Substitutions in a minibinder against MSH1

A loop phenylalanine, flanked by a lysine and a proline, offers an aromatic surface for a binder to gather around. It belongs to the target, the mitochondrial-like DNA mismatch repair protein MSH1 from rosids, of which this may be one domain.

Target sequence: MQWWKERLQICRKPSTVHLVSRIVYSNLLGVDVNLKNGSLKEGSLNLEILQFKSKFPREVLLCRVGDFYEAIGIDACILVEYAGLNPFGGLRSDSIPRAGCPVMNLRQTLDDLTRNGFSVCIVEEVQGPTQARCRKSRFISG

Starting 86-residue minibinder: QKKEDHLDKGAEVIKLGPDGKIQKYNSKDIDEDALVKDEDDVEMVILLLELLIKYTTSPKSKKSAEKRLKFYQEALKKFKEEKKNQ

Co-folded model of the target and the binder:
Amino acid sequence: MQWWKERLQICRKPSTVHLVSRIVYSNLLGVDVNLKNGSLKEGSLNLEILQFKSKFPREVLLCRVGDFYEAIGIDACILVEYAGLNPFGGLRSDSIPRAGCPVMNLRQTLDDLTRNGFSVCIVEEVQGPTQARCRKSRFISG
Amino acid sequence: QKKEDHLDKGAEVIKLGPDGKIQKYNSKDIDEDALVKDEDDVEMVILLLELLIKYTTSPKSKKSAEKRLKFYQEALKKFKEEKKNQ
Repeated sequence: MQWWKERLQICRKPSTVHLVSRIVYSNLLGVDVNLKNGSLKEGSLNLEILQFKSKFPREVLLCRVGDFYEAIGIDACILVEYAGLNPFGGLRSDSIPRAGCPVMNLRQTLDDLTRNGFSVCIVEEVQGPTQARCRKSRFISG
Repeated sequence: QKKEDHLDKGAEVIKLGPDGKIQKYNSKDIDEDALVKDEDDVEMVILLLELLIKYTTSPKSKKSAEKRLKFYQEALKKFKEEKKNQ
């Protein structure tokens, strides 16, 4: 945890500082288990992203969701600070931090992150095609 | 459920390091023995697994995460013992 805490402590942009405040008071992932939201429920995007993050804990994790590569929690803070991206859903305090880059901007985002010493992990098929994302419970091909 | 079975088969993952080198592999082929070499990584994995166990309803997925959790908790204990001996 110390490696990530150090990266968050040097964040300077106002949007990033706001997002980091949501992480510091709950945990490094921006998850407050006492909050009443559906952001971490079975089958949710956030839970699926966390499953991948548990396998790539040191990398900034970008998961393709439609026209965006998305990150949550601490990775969202890193995107906002180092890649100049805006948080999704604004700066509301009751949700997991979220950010993403448009697919067409991926190379610039990767360059920004790697220049700042981050390793990046990209998952292209969090649930297959974009349409399948919305129908993953109906993706019953099994 | 089938989506989760697909993830168990693995997903294509691309890693890009700060040196610009690209590595492709399948997410199911992660070497967890390599992951336990860094205490900060182990702490992060433990936090994530605790959250996954809390929120998943699939008994299969929960058992898998619990097995992984015990593995990383044991690794963390070793790190703390090594620090005491220094």

All structures and effects on binding here are computed predictions, not measurements. Each step alters the incumbent, the best design so far, and substitutions always refer to the binder.

The first step is M44V+L47M+T56H. Helical M44 rests on target M1, W4, L29 and P57, while binder L47 and T56 only graze the surface. Introduce these and you get no predicted shift in binding, so the incumbent stays. V44 keeps only target M1 and P57, M47 meets target M1, S26 and N27, and H56 meets target L47. Gains may offset losses.

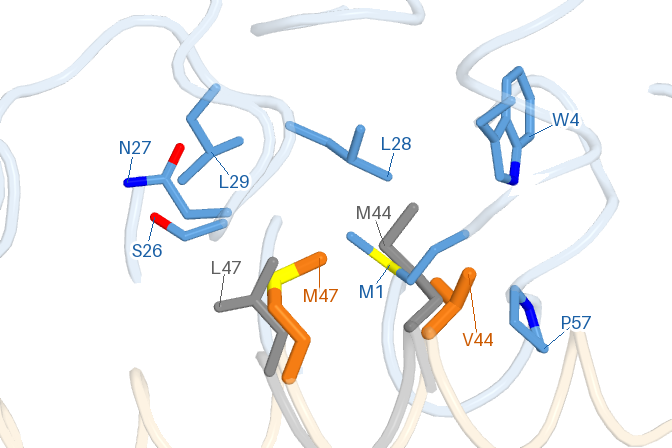
M44V and L47M near target M1, W4, N27 and P57, with old side chains gray, new ones orange and target residues blue. Only one of the repeated predictions is pictured each time, with dashes for its possible hydrogen bonds; the discussion ignores those that don't recur across predictions.

In L48G+L52F+R68I, the helical leucines cover target L29, L47, L50, Q51, K53 and S54, and binder R68 hydrogen-bonds to that serine. Predicted affinity afterward is reduced, and the set is dropped. The binder shifts, G48 hardly reaches the target and I68 loses the hydrogen bonds. Glycine may also loosen the helix.

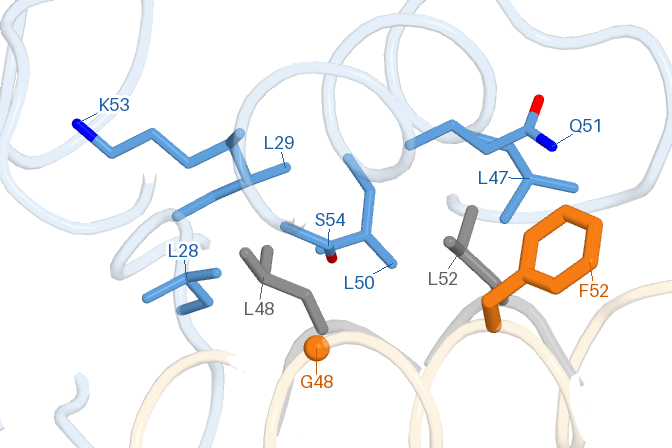
L52F and L48G beside target L47, L50, Q51 and S54.

L16I+L47M+R68M revisits two positions and adds strand residue L16, which lies against target L110 and T114. Introducing it leaves predicted affinity essentially unchanged, and the incumbent stands. I16 trades target T114 for I122, and M47 gains packing. M68 loses the bonds to target S54, suggesting they are dispensable or compensated here.

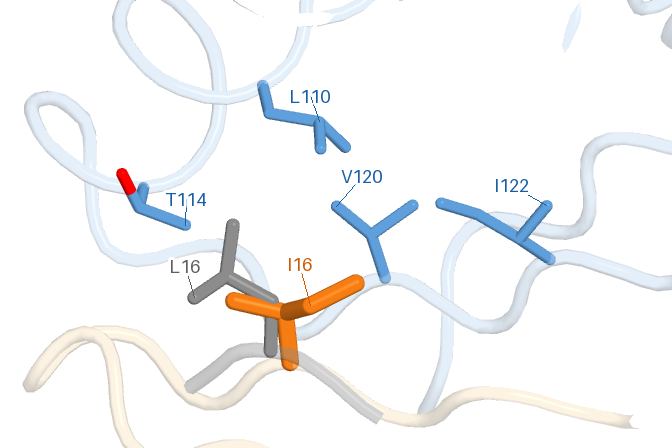
L16I among target L110, T114, V120 and I122.

E12I+L16V+M44Y changes loop residue E12, which brushes target I122 to E124, along with the packing residues L16 and M44. Relative to the incumbent, which stays, the result is modelled as an equivalent binder. I12 adds a backbone hydrogen bond to target E124, V16 keeps only its backbone bond to target V120, and Y44 still covers target M1, W4 and P57. Position 44 seems tolerant of size.

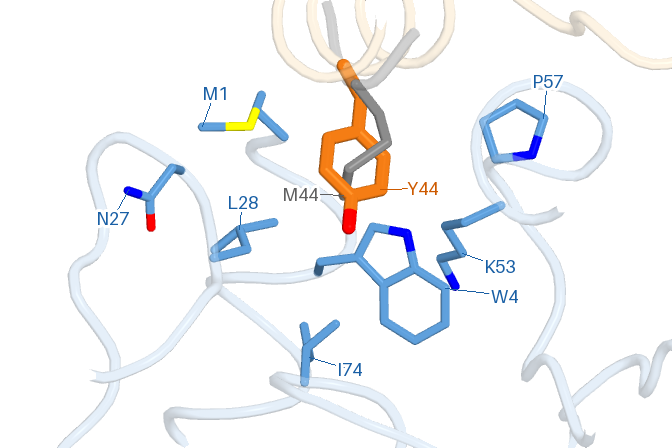
M44Y near target M1, W4, L28, K53 and P57.

Next is K3R+Y55V+R68Y. K3 has no settled partner, Y55 lies on target L40 and L47, and R68 bonds to target S54. The prediction comes out worse, and nothing is kept. R3 gains a salt bridge to target E48, which apparently cannot make up for V55 leaving target L47 and Y68 releasing the serine.

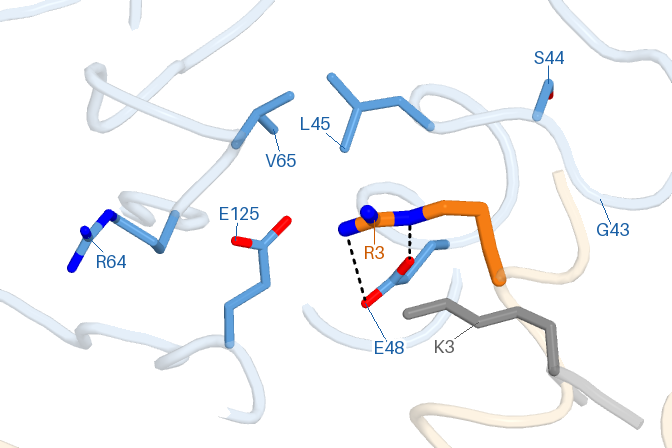
K3R near target G43 and E48, with the old binder laid onto the new pose.

I14P+L16V+G17Y alters the first strand, where I14 and L16 pair with the backbone of target I122 and V120, and G17 skims the surface. Make these substitutions and you get a predicted improvement in binding, and a new incumbent. Both backbone bonds survive, P14 adds packing on target I122, V16 touches target L110, and Y17 remains peripheral. Proline may help fix the strand's shape, though its contribution is not isolated.

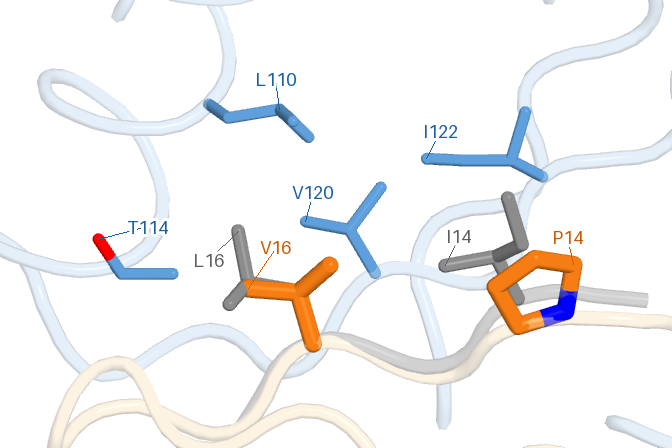
L16V and I14P against target L110, T114, V120 and I122.

In G10N+V16Y+L48A, loop residue G10 is unengaged, V16 touches target L110, and L48 meets target K53 and S54. Expected affinity after this step is improved, and all three substitutions carry forward. Y16 spans target L110 and I122, and A48 nestles against target L28, L50 and S54. N10 finds no partner, but binder H6 now engages target L45 and E48. Closer helix packing and a docked N-terminal loop could both contribute.

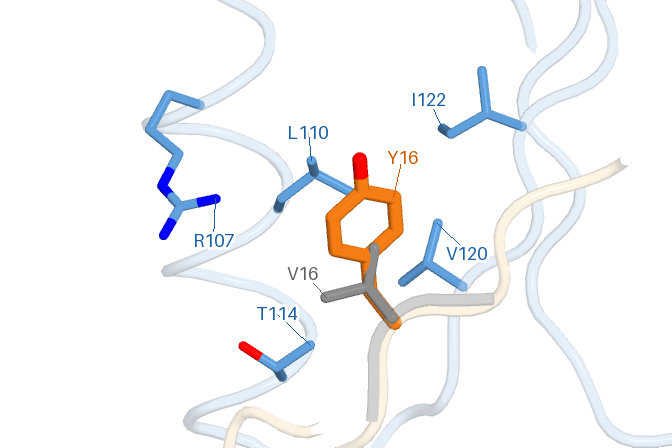
V16Y beside target R107, L110, V120 and I122.

E12I+P18A+L49Y replaces loop residue P18, which sits on target G117, F118 and S119, and two residues with marginal contacts. Introducing it sharply decreases predicted affinity, so it is discarded. I12 reaches target R138, but A18 retains only target G117, the binder moves, and its H6 loses contacts. Proline's rigidity may help seat the adjoining strand.

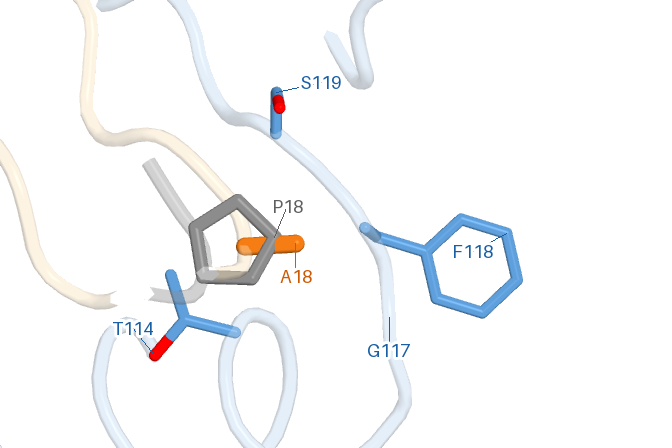
P18A next to target G117, F118 and S119.

In K15R+L51F+T57K, strand residue K15 forms a salt bridge with target E59 and touches C121, L51 meets target N27 and L50, and T57 meets target E42. The variant is predicted to be a poorer binder than the incumbent, which remains. R15 keeps the bridge but swaps target C121 for F56, F51 exchanges target L50 for S26 and L40, and K57 keeps its partner. The larger side chains may fit less neatly.

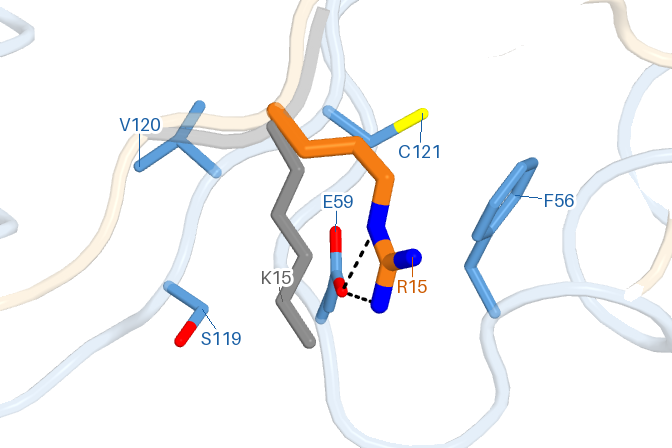
K15R near target F56, E59 and C121.

A11R+Y25F+F71K changes two unengaged residues and Y25, which leans from the second strand onto target F56. Computed binding is worse, and the set is dropped. F25 holds its contact and R11 bridges to target E48, while binder H6 loses its grip there. The arginine may compete with the N-terminal loop.

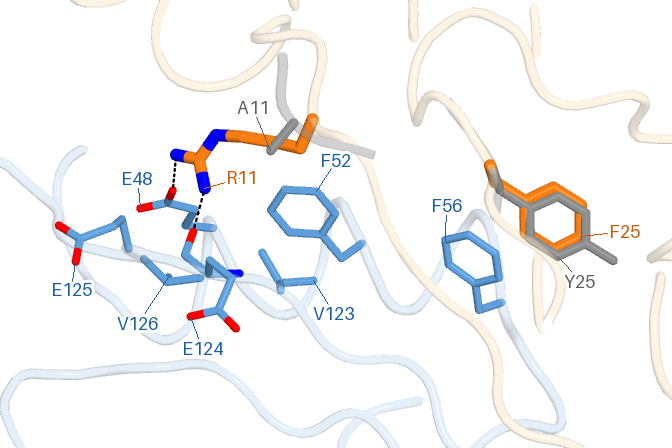
A11R and Y25F beside target E48, F52 and F56.

In D8N+L35F+A48S, loop residue D8 pairs with the backbone of target E124, L35 touches target P57, and A48 meets target L28, L50 and S54. Introduce these and you get a predicted decline in binding, so none is kept. N8 and F35 preserve their contacts, while S48 bonds to the backbone of target L28 but leaves L50 and S54. A hydroxyl may suit this largely nonpolar spot poorly.

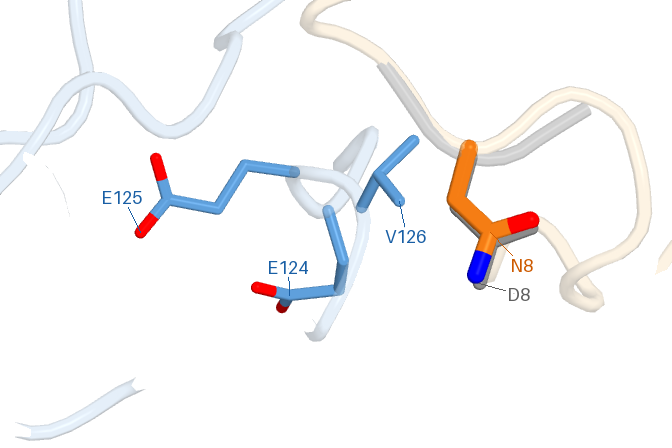
D8N alongside target E124, E125 and V126.

P18E+V45I+Y55N alters the proline on target G117 to S119, the valine on target P57 and the tyrosine on target L40 and L47. Modelled affinity afterward is greatly reduced, and the incumbent holds. I45 and N55 keep their partners, but E18 disengages and the binder repositions, again suggesting a role for the proline.

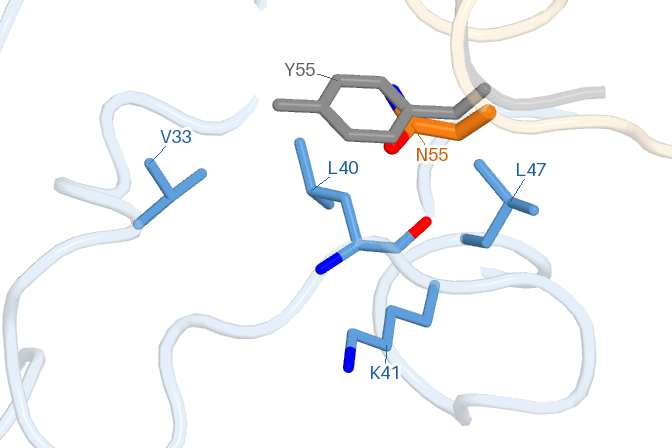
Y55N near target V33, L40 and L47.

In D8E+K15Q+L52F, D8 contacts target E124 and V126, K15 bridges to target E59, and L52 lies on target L47, L50 and Q51. Introducing the set steeply decreases expected affinity, and it is rejected. F52 keeps those neighbours, but E8 detaches, Q15 loses the bridge and the binder shifts. Losing both polar anchors is a plausible cause.

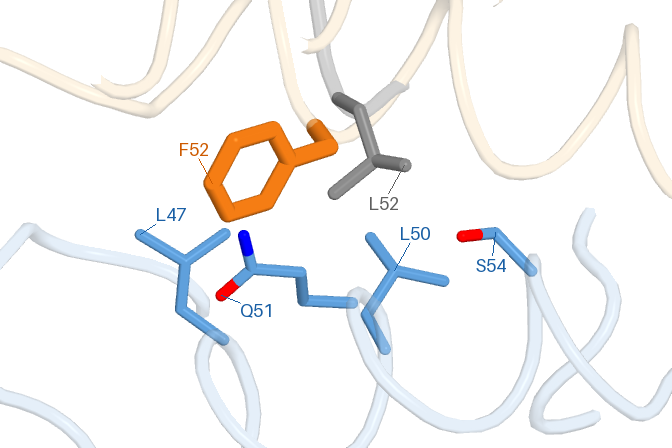
L52F against target L47, L50, Q51 and S54.

D8N+L47W+Y55L changes residues touching, respectively, target E124 and V126, target M1, and target L40 and L47. Relative to the incumbent, it makes a far poorer predicted binder and is set aside. All three new residues keep the same partners, so the contacts do not explain a drop this large.

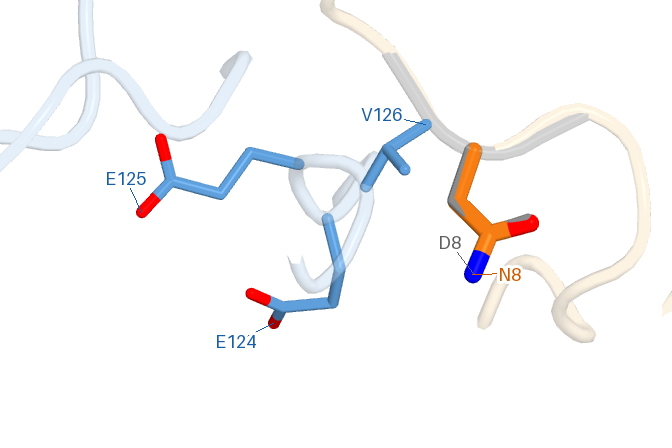
D8N facing target E124, E125 and V126.

In S27T+D41N+R68L, loop residue S27 contacts target F52 and K55, helical D41 bridges to target R58, and R68 bonds to target S54. Predicted binding is worse, leaving the incumbent in place. T27 adds packing on target F56, but N41 replaces the bridge with a hydrogen bond, L68 disengages, and binder H6 loses contacts. Weaker polar anchoring may be responsible.

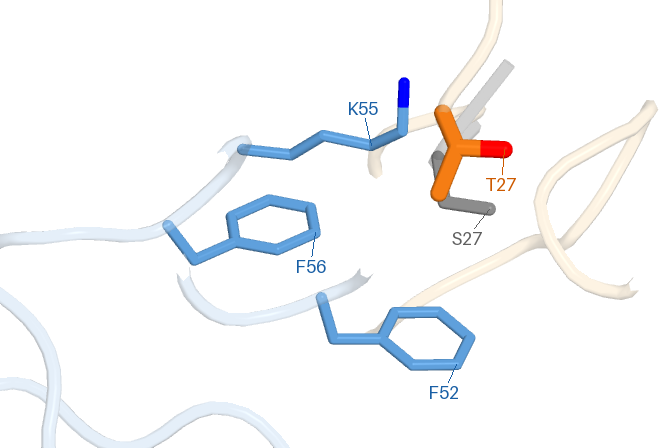
S27T beside target F52, K55 and F56.

In H6G+P14I+Y17S, H6 lies against target L45, V65 and E125 amid hydrogen bonds, P14 rests on target I122, and Y17 is peripheral. Introduce these and you get a decline in modelled binding, so they are dropped. G6 has no lasting contact, and I14 keeps only its backbone bond. Losing the histidine probably loosens the loop, though the proline's removal may matter too.

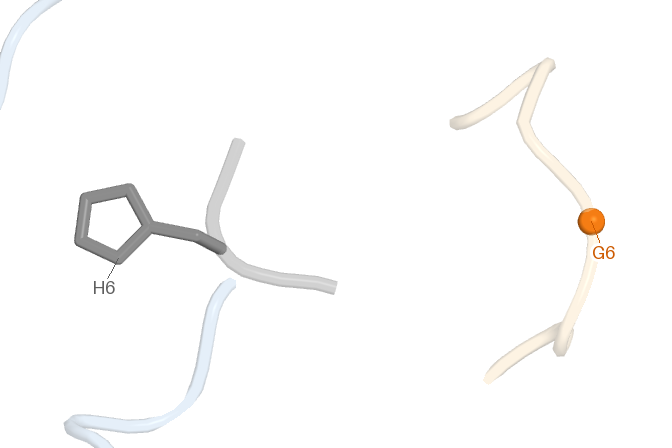
H6G, with the old binder laid onto the new pose.

The best design overall carries G10N+I14P+L16Y+G17Y+L48A. It is predicted to bind far better than the start, with a confidently modelled interface.

Final sequence: QKKEDHLDKNAEVPKYYPDGKIQKYNSKDIDEDALVKDEDDVEMVILALELLIKYTTSPKSKKSAEKRLKFYQEALKKFKEEKKNQ

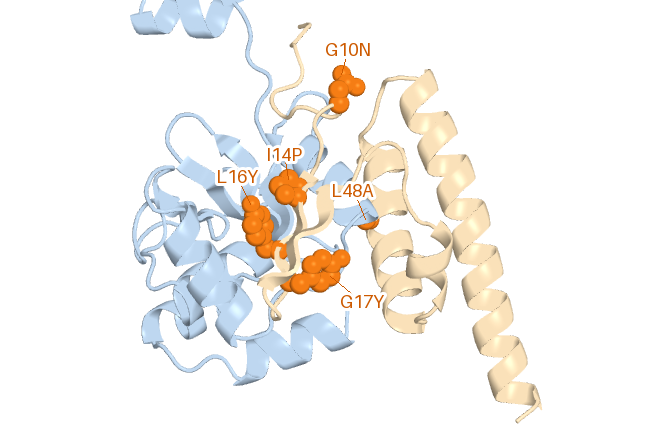
The final complex, with the target pale blue, the binder pale orange and side chains that differ from the start as orange spheres.

The predictions favor a docked N-terminal loop, with binder H6 against target L45 and E125, L7 on the hydrophobic patch around target I49 and F52, and D8 paired with target E124. They favor a strand bonded to target V120 and I122, carrying proline at 14, lysine at 15 for target E59 and a hydrophobic or aromatic residue at 16, followed by proline at 18. Binder V13 and Y25 cover the loop phenylalanine, target F56, while acidic D38 and D41 meet target R58. Along the second helix, the preferred pattern is a small alanine at 48, leucines at 51 and 52, and tyrosine at 55.

Because substitutions come in groups, each preference is an inference. Binder position 44 appears permissive, and R68 is worth keeping, though one variant does without it. The predictions argue against replacing P18 or Y55, neutralizing K15 or D41, placing glycine or serine at 48 or phenylalanine at 52, and dislodging the loop around H6.